Changes to a minibinder against bacterial BioC

Target, the biotin biosynthesis protein BioC: MATVNKQAVAAAFGRAASGYTQHDELQRRCADLLLRQLARRDFAQVLDAGCGPGSMSRYWREAGSVVTALDLSAGMLAQAQRNDAAQHYLLGDIEALPLPDACVDLAWSNLAVQWCDDLRAAIGELYRVARPGGRVAFSTLLADSLPELNQAWQAIDDRPHANRFLSEAAVRAALRGLRATARFIRLACRSPMR

Starting binder, 89 residues: MDSEKFRVVRIYRGILLEPDGKPYLIFVQLEDEDGKKKYFEIKVKPSKEELEKIIEKLKNKNLSEVLKIKEDLKKKYPDVEIKELEVPQ

Folding the sequences together gives this model.
Amino acid sequence: MATVNKQAVAAAFGRAASGYTQHDELQRRCADLLLRQLARRDFAQVLDAGCGPGSMSRYWREAGSVVTALDLSAGMLAQAQRNDAAQHYLLGDIEALPLPDACVDLAWSNLAVQWCDDLRAAIGELYRVARPGGRVAFSTLLADSLPELNQAWQAIDDRPHANRFLSEAAVRAALRGLRATARFIRLACRSPMR
Amino acid sequence: MDSEKFRVVRIYRGILLEPDGKPYLIFVQLEDEDGKKKYFEIKVKPSKEELEKIIEKLKNKNLSEVLKIKEDLKKKYPDVEIKELEVPQ
Repeated sequence: MATVNKQAVAAAFGRAASGYTQHDELQRRCADLLLRQLARRDFAQVLDAGCGPGSMSRYWREAGSVVTALDLSAGMLAQAQRNDAAQHYLLGDIEALPLPDACVDLAWSNLAVQWCDDLRAAIGELYRVARPGGRVAFSTLLADSLPELNQAWQAIDDRPHANRFLSEAAVRAALRGLRATARFIRLACRSPMR
Repeated sequence: MDSEKFRVVRIYRGILLEPDGKPYLIFVQLEDEDGKKKYFEIKVKPSKEELEKIIEKLKNKNLSEVLKIKEDLKKKYPDVEIKELEVPQ
């Protein structure tokens, strides 16, 4: 295995997400927390893996990055394209990225890897496409998330969904052997969110 | 020679959304015994059936065979775009 001195920033969000009435609000909050943990903004090439309608793709594009927006949902990717969110739009699977090794400076994935069948495979792909010295930043929901939030996401996202959210231990195991900093964050539980 | 030392080990595919179509994007990863890598990017608009034939032709080929398949693709698909990519070793 080639030695890769890459650093990952991971955020995993547990119980108390029930205060969010729209998945956009949760996505934005999680992205903000992940951005604070990442600290850098000066990436030339960025992959937004699981881009949805492209809000984070647009953020990185406006920060000066050349962005490839990737999603498994053709509907989401078409929406990202209508929003002019990125330079490139690629229909693909995070677990088997249609990209070569070491082609981006940041592999970014906000609240998308929990939908993958194999978290370690998805993280491995993000690491594979990141350059040496590049960054991997991802966030995910943990298994103790409320079922109502999972159902709301299933209603919006046309990807196959199961109760696939992982335990904190499973996330730590998926990161084993990788150079990573992980935070396990409990979001405030206020219903309704105002 | 290098052309016989490199063999295809992985093929990735996706669909690229462009204003005038949705071409398939295929990445062909070759490696030699030392772990050195070469990549080709193929952008092509075949039928789904023809795509699977292209993928199958590329499996387990050495570099010289891939280059021959590249020339065959250029003849069959005049709009095909094929690039060799520079990647860190």

The site on the target comprised a strand (Y89, L90, L91), a loop from A96 to A102, and the helical residues L77, A78, Q81, E125 and R128. The binder paired its backbone with that strand and laid side chains from its own sheet against the loop. Nothing was measured in the lab; all structures and effects were computed predictions. Each mutant was compared with the parent sequence, the best design up to that point.

Mutant 1. E18Y and K37Y were made in the starting binder. E18, in a loop, had only grazed target Q81, while K37, on strand 3, had formed a salt bridge with target D101. Predicted affinity decreased, and the parent sequence was kept. The mutant could not be placed reliably on the target. Losing the positive charge opposite D101 was a plausible cause, though E18Y may have contributed.

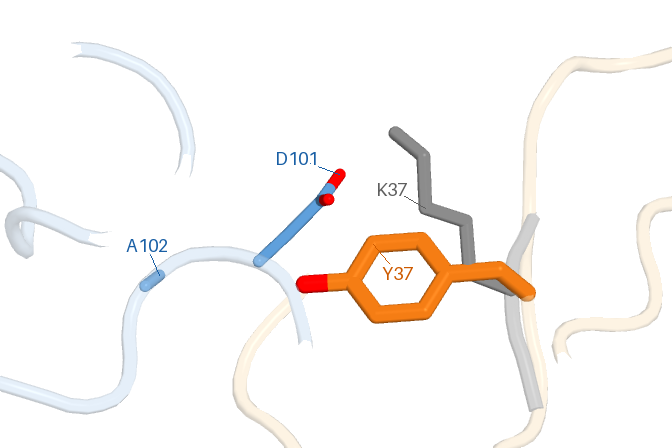
K37Y laid onto the parent pose near target D101 and A102, with the old side chain gray, the new one orange and target residues blue. In every panel, a dashed line is a polar contact in that particular model; a bond that most other predictions lack is treated as absent in the text.

Mutant 2. The changes were Y12F, E18S and P88I. Y12, on strand 1, had packed against target A96, L97, P98 and R128 and hydrogen-bonded to R128; E18 had brushed target Q81, and binder P88 had rested on target A102. The predicted effect was negative, so none was retained. No trustworthy pose emerged. Phenylalanine lacks tyrosine's hydrogen-bonding hydroxyl and isoleucine lacks proline's rigidity, either of which might have mattered.

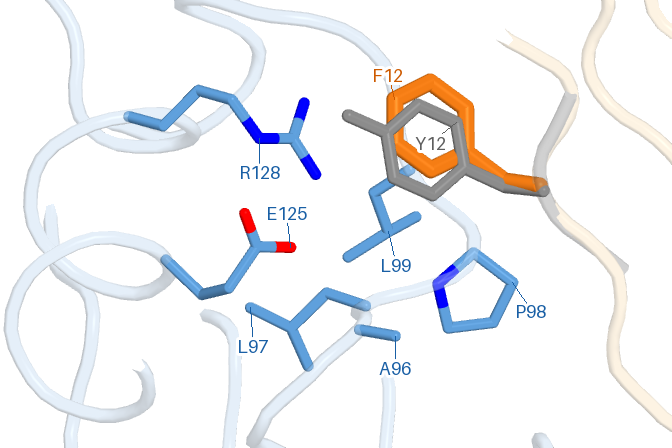
Y12F with target A96, L97, P98, L99, E125 and R128.

Mutant 3. Y12R and K37R replaced the tyrosine lying against target A96–P98 and R128 and the lysine paired with target D101. Predicted affinity increased greatly, and this became the parent sequence. R12 packed on A96 and L97 and formed a salt bridge with target E125, despite the like charge of R128 nearby. R37 kept the bridge to D101, and binder R10 switched from E125 to D101. Better pairing with the two acidic residues probably helped, but neither change was tested alone.

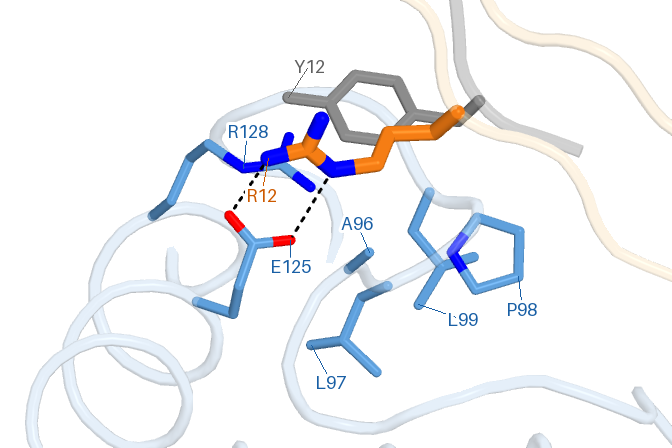
Y12R with target A96, L97, P98, L99, E125 and R128.

Mutant 4. L16F was combined with Y39R. L16, on strand 1, had packed on target L90; Y39, on strand 3, had covered target P100 and D101 and hydrogen-bonded to D101, including its backbone. A large decrease in predicted affinity followed, and both were dropped. The pose was too uncertain to read. Arginine might seem suited to D101, but it may have been a poor substitute for a ring against P100, and phenylalanine may have fitted badly at L90.

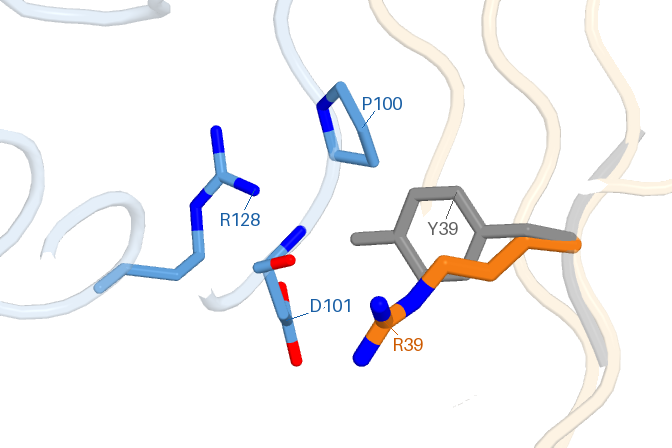
Y39R laid onto the parent pose, with target P100, D101 and R128.

Mutant 5. L16I and L17N altered adjacent leucines. L16 had contacted target L90, and L17, in the following loop, had packed on target L77 and made a backbone hydrogen bond with target Y89. The predicted effect was strongly negative, leaving the parent sequence in place. There was no dependable pose. Polar asparagine would suit L77 poorly, and isoleucine's branch near the backbone could have disturbed packing on L90.

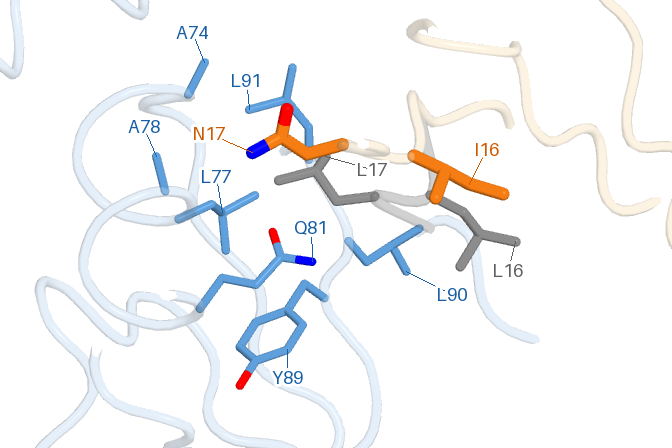
L17N and L16I with target L77, A78, Q81 and Y89–L91.

Mutant 6. This carried F27M, V80A and E86D. F27, on strand 2, had packed on target P98, L99 and P100, while the binder loop residues V80 and E86 had made no lasting target contact. Predicted affinity increased, and all three were carried forward. M27 touched the same three residues. Binder R12 added packing on target P98, L17 on Q81 and L25 on L90, while R10 lost its bridge to D101. Flexible methionine may have let the sheet settle closer, although the other changes could have acted indirectly.

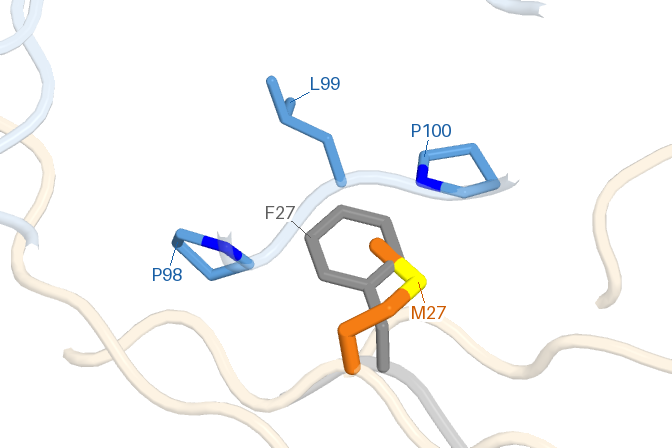
F27M with target P98, L99 and P100.

Mutant 7. G14H, L16M and E18L were introduced together. G14, on strand 1, had lightly touched target L90, L91 and P98; L16 had packed on L90, and E18 had no persistent contact. Predicted affinity fell sharply, and the mutant was set aside. Its placement was unreliable. Histidine may have crowded a spot where glycine let the chains approach closely, though this mutant also gave up L16.

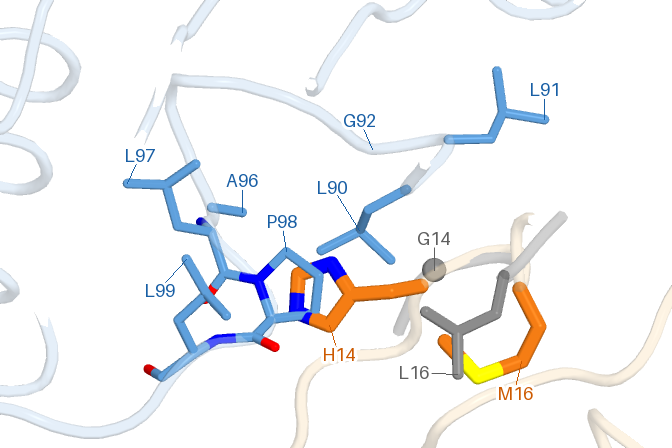
G14H and L16M laid onto the parent pose, with target L90–G92 and A96–L99.

Mutant 8. R13M was paired with the reversal M27F. R13, on strand 1, had just reached target P98, and M27 had packed on target P98–P100. The predicted effect was large and negative, so the parent sequence stood. Both new residues made the same contacts as the old, but binder L25 lost its packing on target L90. That contact had appeared with methionine in mutant 6, suggesting that M27 helped seat the sheet, although R13M could have shared the blame.

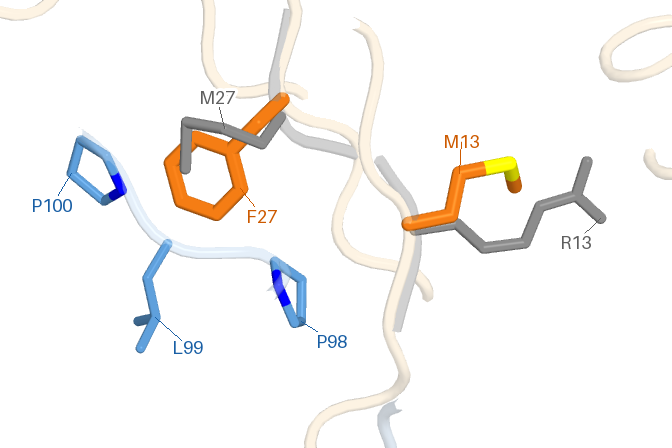
M27F and R13M with target P98, L99 and P100.

Mutant 9. The changes were M1G and R13Q. M1, at the binder's N-terminus, had no stable target contact, and R13 had grazed target P98. The predicted effect was positive, making this the new parent sequence. G1 stayed clear of the target and Q13 still only skimmed P98, but binder Y39 gained a hydrogen bond to target R128. Any benefit was probably indirect, as the changed residues' own contacts did not explain it.

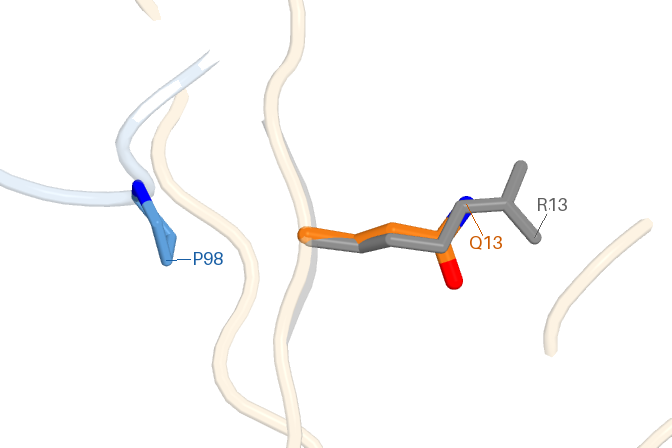
R13Q with target P98.

Mutant 10. Q13F, L25W and R37N were tried. Q13 had brushed target P98, L25 on strand 2 had packed on target L90, and R37 had bridged to target D101. Predicted affinity decreased steeply, and none was kept. F13 and W25 made the same contacts as their predecessors, but N37 made no steady one. Binder R10 took up D101 while also pressing near the positive target R128. Binder Y39 lost its bond to R128, and binder V87 and P88 lost their packing on D101 and A102. Neutral asparagine likely left this end poorly anchored, and the added bulk may also have hurt.

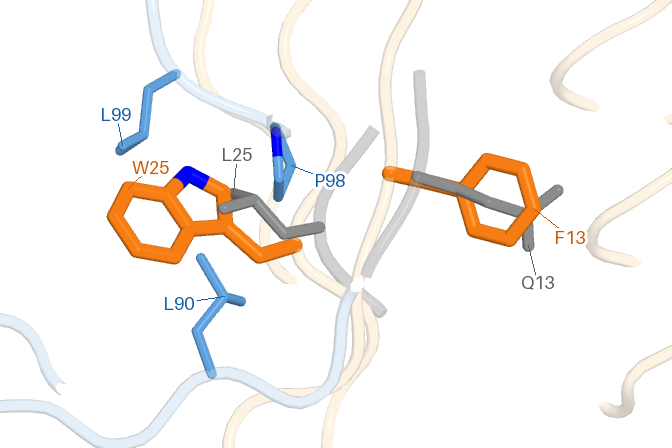
L25W and Q13F with target L90, P98 and L99.

Mutant 11. L17A and L25Q replaced the leucine on target L77 and Q81 and the leucine on target L90. The result was a large drop in predicted affinity, and the parent sequence remained. A17 kept the backbone bond to target Y89 but lost the packing. Q25 left L90 and hydrogen-bonded to the backbone of target P98. A new polar bond apparently could not make up for the lost hydrophobic contacts.

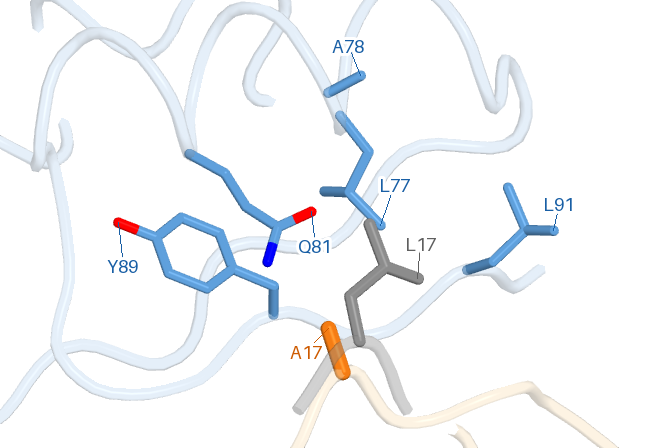
L17A with target L77, A78, Q81, Y89 and L91.

Mutant 12. I15L was combined with L85H. I15, on strand 1, had packed on target L91 and bonded to it backbone to backbone; binder L85, on strand 4, had packed on target P100. Predicted affinity was essentially unchanged, and the parent sequence was retained. L15 kept both interactions, and H85 still lay against P100. Both positions seemed to accept another side chain large enough to preserve the packing.

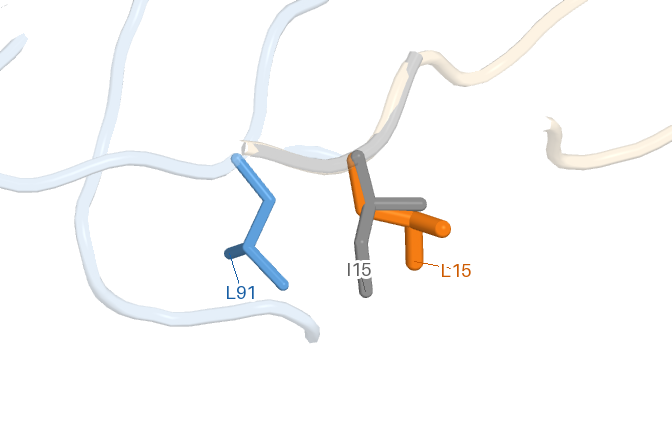
I15L with target L91.

Mutant 13. I15G, R37E and L85N changed the binder residues that had met target L91, D101 and P100, respectively. The predicted effect was heavily negative, and all were discarded. G15 kept only its backbone bond, E37 put a negative charge beside D101, and N85 lost steady contact. Binder R10 again moved to D101 and R128. Binder L16 also lost its packing on L90, L17 its backbone bond to Y89, and Y39 its hydrogen bond to D101. Lost packing and charge repulsion together probably loosened both ends of the interface.

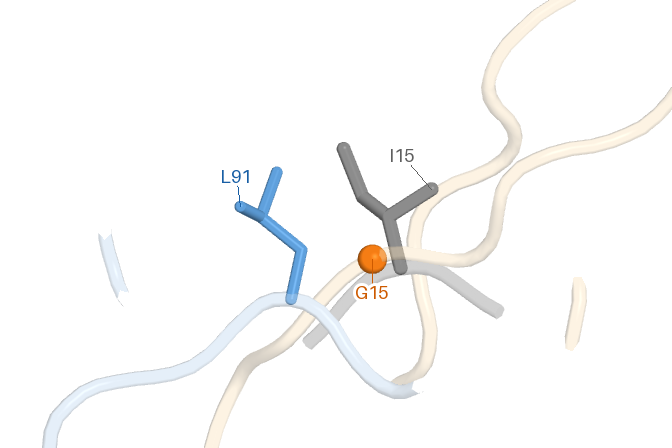
I15G with target L91.

Mutant 14. This combined L25D, R37K and Y39R. L25 had packed on target L90, R37 had paired with target D101, and Y39 had covered target P100 and D101 while hydrogen-bonding to D101 and R128. Predicted affinity was much lower, so the parent sequence stayed. No convincing pose was found. Lysine had bridged to D101 in the starting binder, so the likelier causes were aspartate beside hydrophobic L90 and arginine in place of the ring near R128.

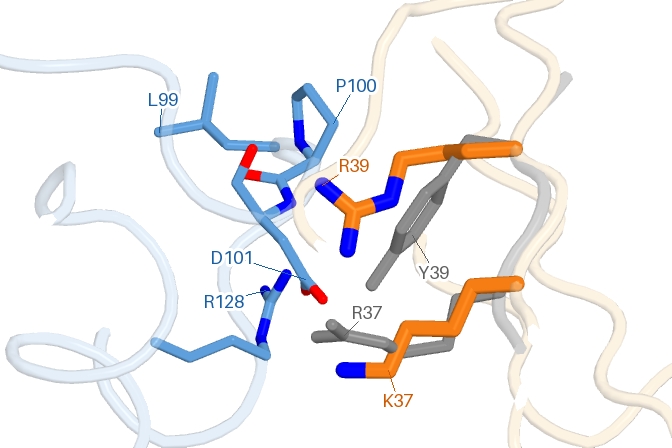
Y39R and R37K laid onto the parent pose, with target L99, P100, D101 and R128.

Mutant 15. The changes were I15L, L17I and L67E. I15 had contacted target L91, and L17 target L77, Q81 and Y89; binder L67, in helix 2, had no regular target contact. Predicted affinity decreased greatly, and nothing was adopted. L15 preserved its contacts, while I17 kept L77 and Y89 but lost Q81, and binder V87 came off target D101. Since I15L had been tolerated in mutant 12, suspicion fell on isoleucine's different shape at 17 or on L67E disturbing the binder's fold.

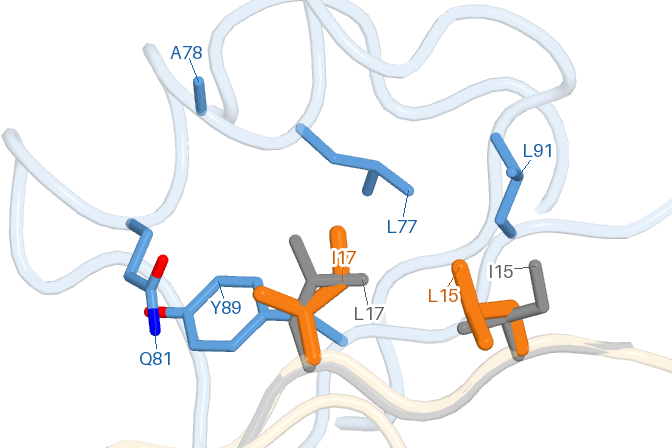
L17I and I15L with target L77, A78, Q81, Y89 and L91.

Mutant 16. L17E and L25A replaced the leucines packed on target L77 and Q81 and on target L90. A strongly negative predicted effect left the parent sequence as it was. E17 kept the backbone bond to target Y89 and packed on that residue instead of L77 and Q81. A25 only grazed target P98. As in mutant 11, the likely cost was uncovering both hydrophobic patches.

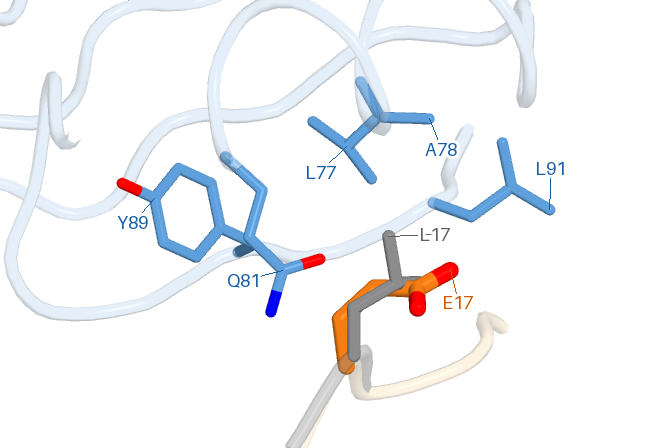
L17E with target L77, A78, Q81, Y89 and L91.

Mutant 17. R12K was paired with L25I. R12 had packed on target A96–P98, bridged to E125 and hydrogen-bonded to the L97 backbone; L25 had packed on target L90. Predicted affinity decreased, and neither was kept. K12 retained the packing and salt bridge but lost the hydrogen bond, while I25 left L90 and only brushed P98. Matching charge and hydrophobicity seemed insufficient without arginine's guanidinium group or leucine's shape.

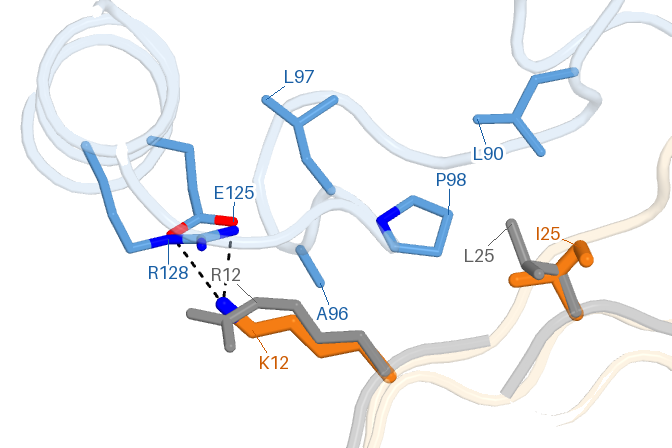
R12K and L25I with target L90, A96–P98, E125 and R128.

The best design was mutant 9, carrying M1G, Y12R, R13Q, F27M, K37R, V80A and E86D. Its interface was confidently modelled, and its predicted affinity was far above that of the starting binder.

Final sequence: GDSEKFRVVRIRQGILLEPDGKPYLIMVQLEDEDGKRKYFEIKVKPSKEELEKIIEKLKNKNLSEVLKIKEDLKKKYPDAEIKELDVPQ

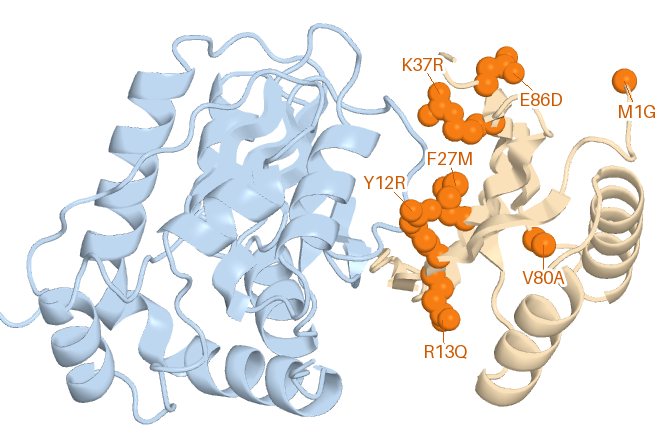
The whole final complex, with the target pale blue, the binder pale orange and side chains that differ from the start as orange spheres.

Along the target strand, the predictions favored backbone pairing of binder positions 15 and 17 with L91 and Y89, supported by aliphatic side chains: isoleucine or leucine at 15 against L91, leucines at 16 and 25 against L90, and leucine at 17 against L77 and Q81. Along the target loop, they favored methionine at 27 over P98–P100, tyrosine at 39 packing on P100 and bonding to D101 and R128, and leucine or histidine at 85 against P100. Binder V87 and P88 completed that edge at D101 and A102. Arginines at 12 and 37 met the acidic target residues E125 and D101.

The predictions disfavored mutants that removed the positive charge at 37, put arginine at 39, added bulk at 14, stripped the side chain from 15, or replaced the leucines at 16, 17 or 25, even with isoleucine. Because every mutant carried several changes, these preferences remained inferences about each position.